# Fitting a minibinder to the loops of Cytochrome C2

A tryptophan sits on a loop of our target, offering a broad aromatic ring among aspartates and arginines. The target is Cytochrome C2 from Pseudomonadota, possibly a single domain of it, and its partner is a helical minibinder of 94 residues. Every structure here, and every verdict on binding, comes from computation rather than measurement.

Target sequence: MTITRIDQNGRRSRAVVHQGTIYFAGQVGDDWTCGAAEQAAQALARVDRILAELGSDRSKVLSATIWLKSMQDYDAVNAVWDQWIDRNACPARAAGVVEMADPNILVEFILIAAQ

Starting binder: DRPYVTGREFRELMYAVAREQLARTSDPAKREALRKAFLAVIAEYGGPDPDDLRGDEKIPRAEFDAIVVALARQLGLDPDRFLDYVRDELRARQ

The binder's first helix lies against target W32, T33 and D102 through N104. Its second helix meets target D31, and a binder loop reaches target R11, R12 and W32. Each variant is made from the template, meaning the best design so far.

## The first helix and its neighbours

Is Y15→F, in the binder's first helix, an upgrade? No, it is a predicted downgrade. Either ring rests against target W32, T33 and N104, but binder R19 now leaves target T33 while binder P48 meets W32. The missing hydroxyl may matter in these partly polar surroundings.

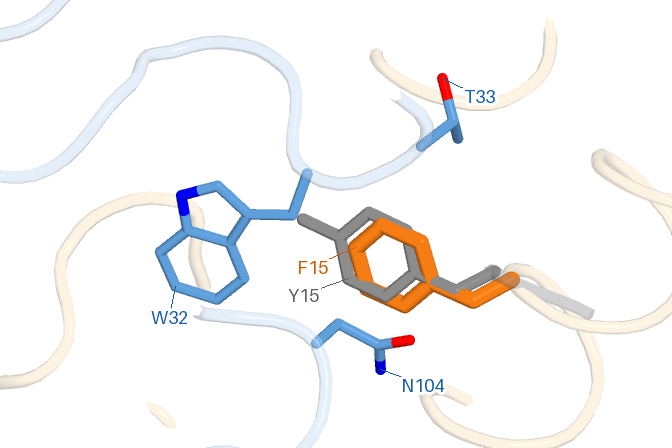
Y15→F beside target W32, T33 and N104, with the old side chain gray, the new one orange and target residues blue. Only one of the repeated predictions is pictured each time, with dashes for its possible hydrogen bonds; the text goes by what most predictions agree on, which may be fewer bonds.

Would Y15→F, R35→Y and P50→L together leave binding unaffected? No, predicted binding drops steeply, and the binder cannot be placed reliably. In the template, R35 on the second helix forms a salt bridge with target D31, and loop residue P50 lies against target V28 and W32. Losing the charge or proline's rigidity could hurt, but we cannot separate their effects.

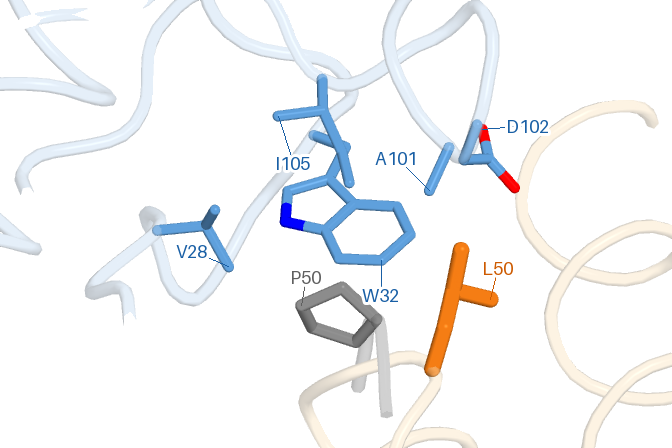
P50→L with target V28, W32, A101, D102 and I105.

## The second helix at target D31

True or false: the L39→G variant binds less tightly than the template. True, and by a wide predicted margin. Binder L39 leans on target D31, whereas with glycine no dependable arrangement emerges. Removing the side chain probably costs both packing and helix stability.

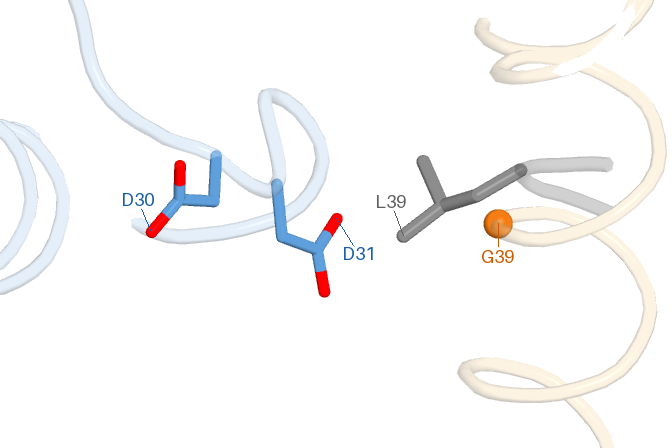
L39→G near target D30 and D31.

Would you expect L39→I to help? No, it should hinder binding. Isoleucine still meets target D31, while binder R19 loses target T33 and binder P48 gains W32. Branching close to the backbone may suit this helix less well than leucine's shape does.

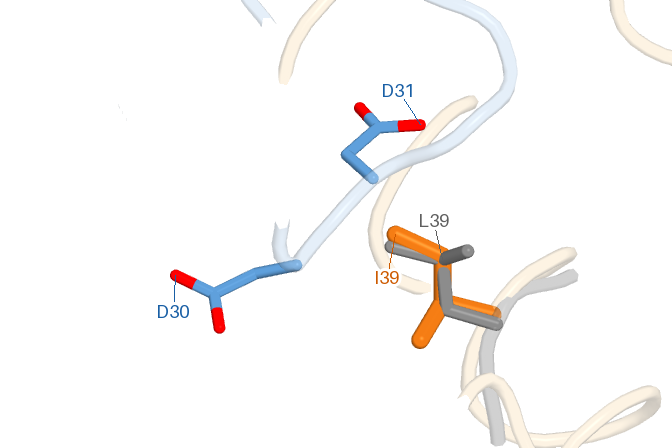
L39→I near target D30 and D31.

## Around target W32 and T33

What is your verdict on Y15→H, R19→K and P48→G together: help, hindrance or neither? A large predicted help, and this becomes the template. Binder H15 keeps target W32 and N104 but releases T33. Binder K19 retains the contact with T33 and the hydrogen bond to N104, giving up the bond to W32's backbone. In the binder's loop, G48 brushes target G29 and W32, where proline had no lasting contact.

Elsewhere, binder R11 shifts its packing from target D102 to W32, binder P50 moves from target V28 to A101, and binder D51 switches its backbone hydrogen bond from target R11 to N9. Smaller side chains and a freer loop may let the binder settle better, though no single edit can claim the credit.

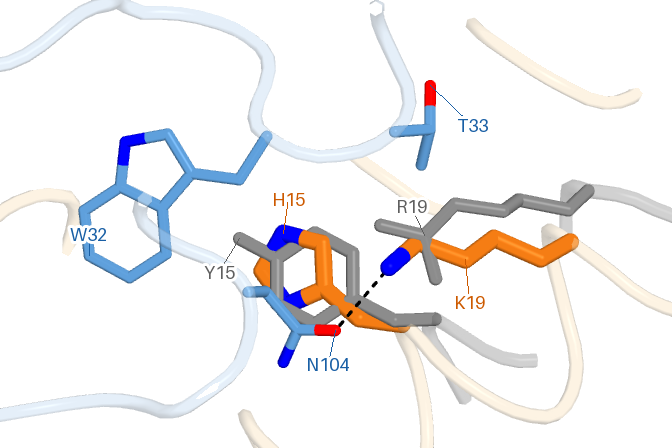
R19→K and Y15→H with target W32, T33 and N104.

Is A18→G, in the first helix, an upgrade? No, it is a severe computed downgrade. Alanine only grazes target T33, yet without it the binder has no reliable placement. Glycine's flexibility may weaken the helix carrying H15 and K19.

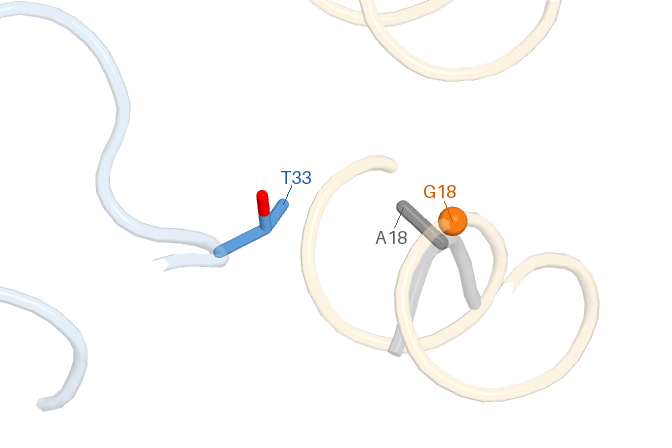
A18→G beside target T33.

Is it true that A18→S leaves binding unaffected? No, modelled binding falls sharply. Serine grazes target T33 just as alanine does, so the contacts offer no explanation. Both serine and glycine favor helices less than alanine, which could account for both results.

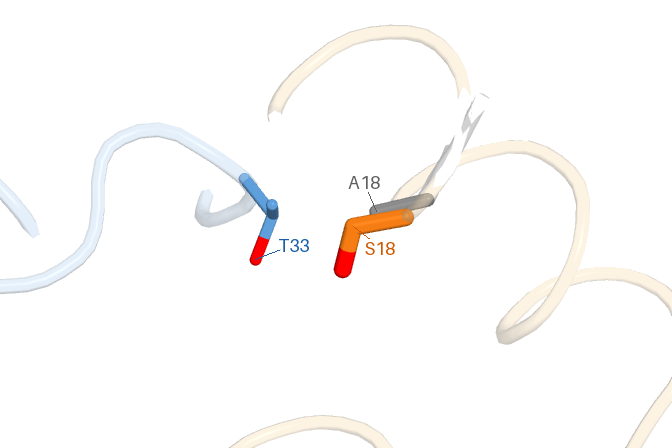
A18→S beside target T33.

## The charged flanks

True or false: combining R11→K, D52→Q and L53→V weakens binding. True, it is predicted to be much weaker. In the first helix, binder K11 keeps target W32 but loses the salt bridge to D102. In the loop, binder Q52 trades a glancing contact with target N9 for a backbone hydrogen bond to target R11, while binder V53 keeps that arginine but loses target G10. Reduced loop packing may contribute, though the edits are not isolated.

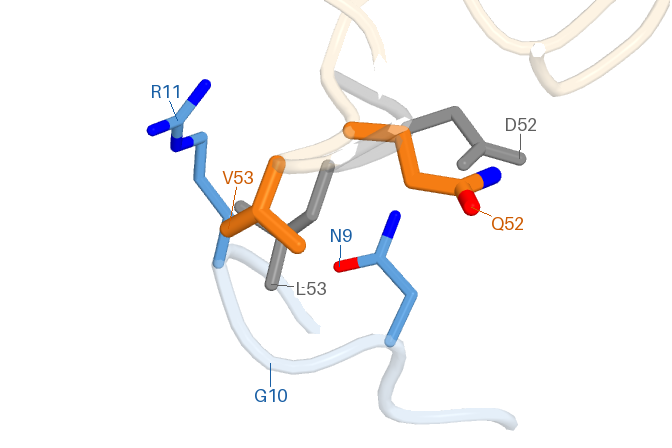
L53→V and D52→Q with target N9, G10 and R11.

Would you expect L39→Y to help the binder engage? No, it should be a major hindrance. Tyrosine reaches target D30 as well as D31, but binder K19 loses target T33. Perhaps the bulky ring disturbs how the helices sit.

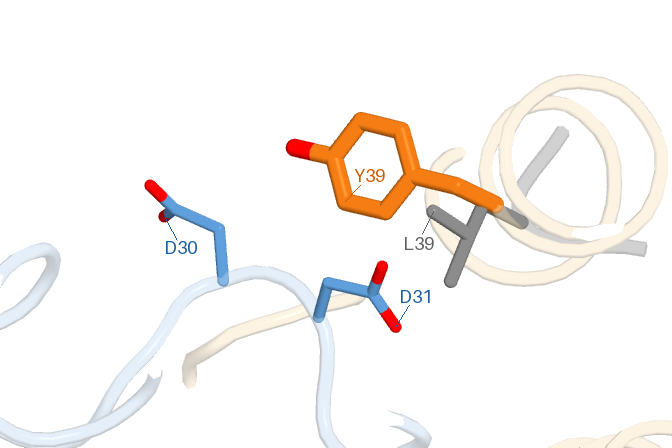
L39→Y near target D30 and D31.

Is the binder edit R11→W a help, a hindrance or neither? Neither, by prediction, so the template stays. Packing against target W32 and the salt bridge to D102 give way to a faint touch on D102. Meanwhile, binder E12 escapes that aspartate's like charge and gains a backbone hydrogen bond to target N104, so gains may offset losses.

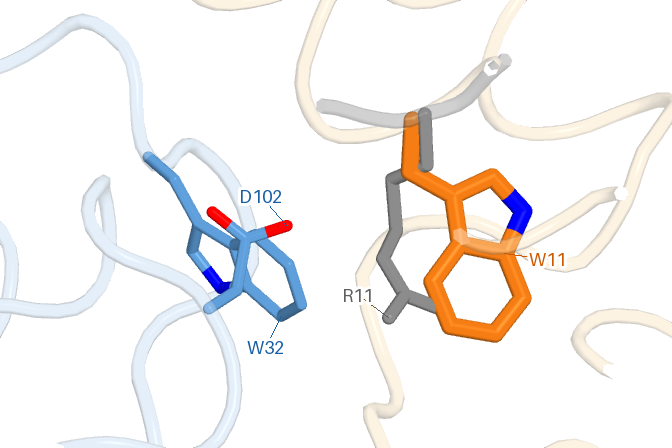
Binder R11→W with target W32 and D102.

## Along target D102 to N104

Is E12→T, in the first helix, an upgrade? Yes, a predicted upgrade, and it joins the template. Glutamate puts a negative charge beside target D102. Threonine instead hydrogen-bonds to it, keeps the packing against target P103 and adds a backbone hydrogen bond to N104. Replacing repulsion with a compatible polar partner is the likely benefit.

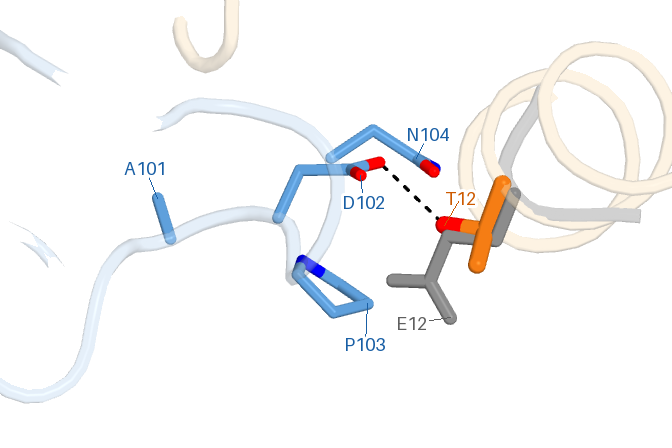
E12→T with target A101, D102, P103 and N104.

Would restoring arginine through K19→R leave binding unaffected? Yes, computed binding is essentially unchanged, and we keep lysine. Both hydrogen-bond to target N104, while arginine exchanges packing against target T33 for a bond to W32's backbone, apparently an even trade.

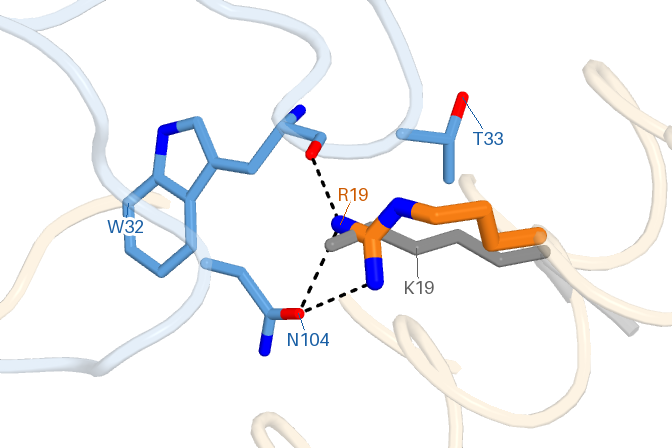
K19→R with target W32, T33 and N104.

True or false: the variant with K19→H, G48→A and D49→T binds less tightly than the template. True, the predicted loss is large. Binder H19 keeps target T33 but loses the hydrogen bond to N104, and binder A48 brushes only W32. Binder T49 merely skims target R12 and R14, where aspartate forms salt bridges. These missing polar links plausibly matter, but we cannot apportion the blame.

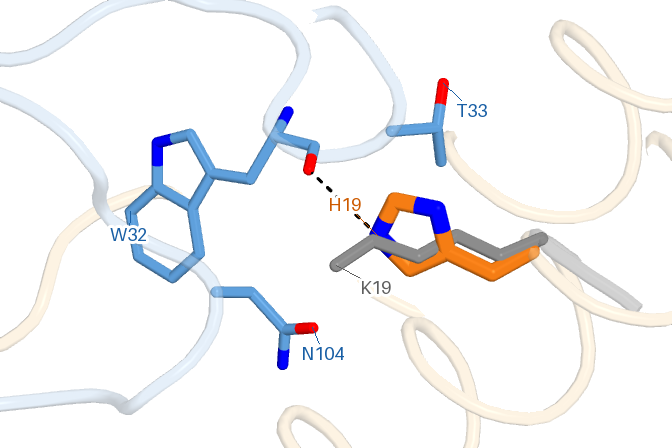
K19→H with target W32, T33 and N104.

## Across target D30 to T33

Would you expect H15→M, L39→A and D51→E to help? No, they should hinder binding badly. Binder M15 adds target T33 to histidine's contacts, but binder A39 no longer holds target D31. Binder E51 keeps target N9 and R12 while losing target R11. The shortened side chain at 39 is a reasonable suspect, given the glycine result, though it does not act alone here.

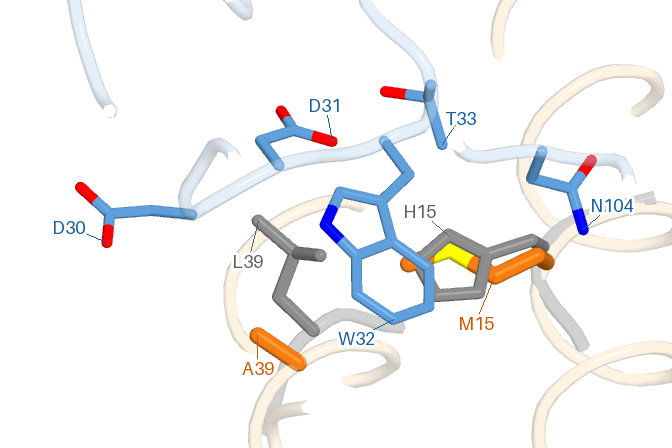
H15→M and L39→A with target D30, D31, W32, T33 and N104.

What is your verdict on L39→Y with V69→T and Y85→F? A predicted hindrance. Binder Y39 keeps target D31 and adds a hydrogen bond to D30's backbone. Positions 69 and 85, in the binder's third and fourth helices, make no lasting target contact before or after. Tyrosine may again fit poorly, although effects on the binder's own fold are possible.

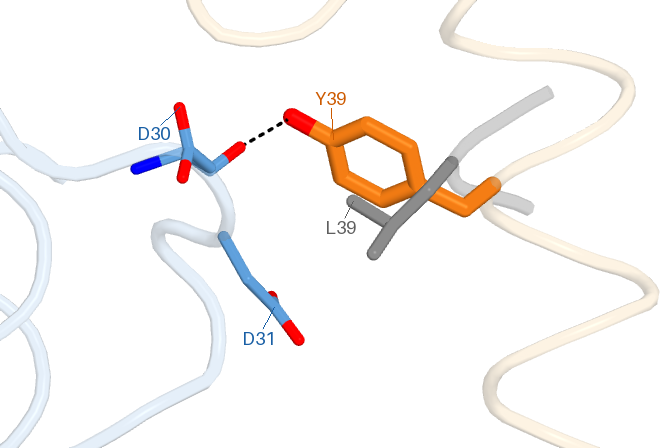
L39→Y beside target D30 and D31.

## The binder's loop and first helix

Is D49→L an upgrade? No, it is a modelled downgrade. The binder's aspartate forms salt bridges with target R12 and R14, whereas leucine only brushes them and their surroundings. A hydrocarbon side chain seems a poor substitute for complementary charge.

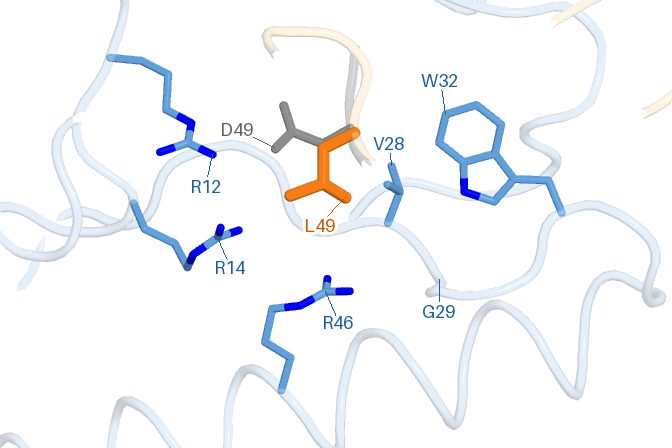
D49→L with target R12, R14, V28, G29, W32 and R46.

Is it true that T12→N leaves binding unaffected? No, predicted binding drops. Asparagine still rests against target P103 but loses the hydrogen bonds to D102 and N104. Being neutral and polar appears insufficient without threonine's geometry.

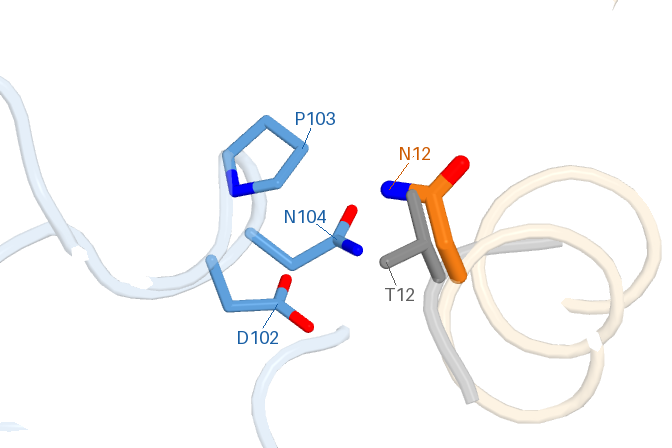
T12→N with target D102, P103 and N104.

True or false: R11→W, P50→L and D52→S together loosen the binder's hold. True, binding is predicted to weaken. Binder W11 loses arginine's contacts with target W32 and D102, while L50 and S52 keep their predecessors' partners. Binder R8 also approaches the like charge of target R11. With E12 already gone from the binder, R11→W may have no repulsion left to relieve, though the loop edits could also be responsible.

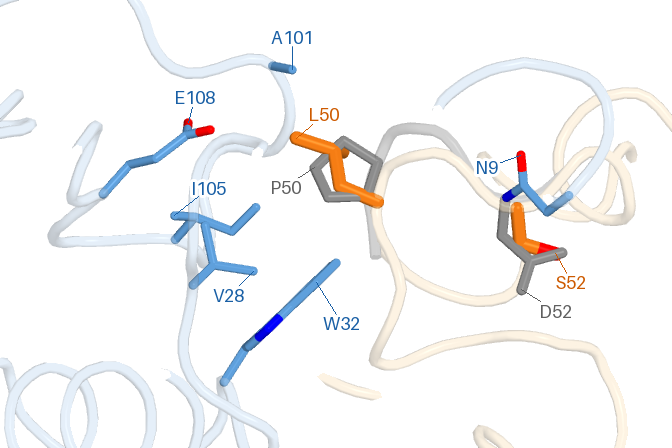
P50→L and D52→S with target N9, V28, W32, A101, I105 and E108.

## The whole interface

The best design carries E12→T, Y15→H, R19→K and P48→G, and is predicted to bind far better than the starting binder.

Final binder: DRPYVTGREFRTLMHAVAKEQLARTSDPAKREALRKAFLAVIAEYGGGDPDDLRGDEKIPRAEFDAIVVALARQLGLDPDRFLDYVRDELRARQ

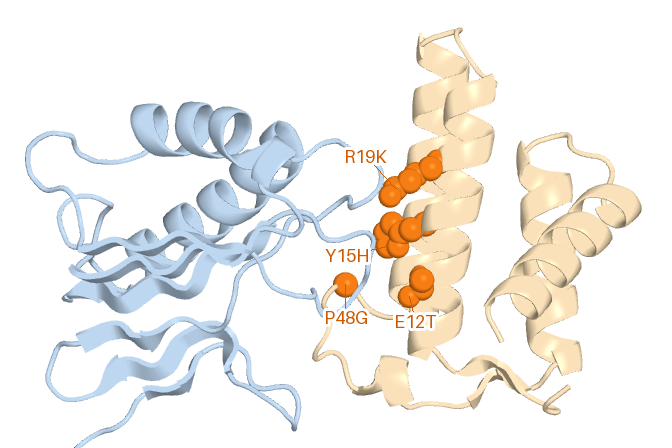
The final complex, with the target pale blue, the binder pale orange and side chains that differ from the start as orange spheres.

So what does this target want? Along the binder's first helix, the predictions favor threonine at 12 to hydrogen-bond with target D102, alanine at 18, and lysine or arginine at 19 to reach target N104. Binder R11 and H15 lie against target W32, although histidine's benefit, like that of glycine at 48, appears only in combination.

On the second helix, they favor leucine at 39, with R35 retained opposite target D31. In the loop, they favor aspartate at 49 facing target R12 and R14, while binder P50 covers target W32 and binder D51, L53 and D56 engage target R11. They discourage a negative charge at 12, glycine or serine at 18, a hydrophobic replacement at 49, and smaller, bulkier or differently branched side chains at 39.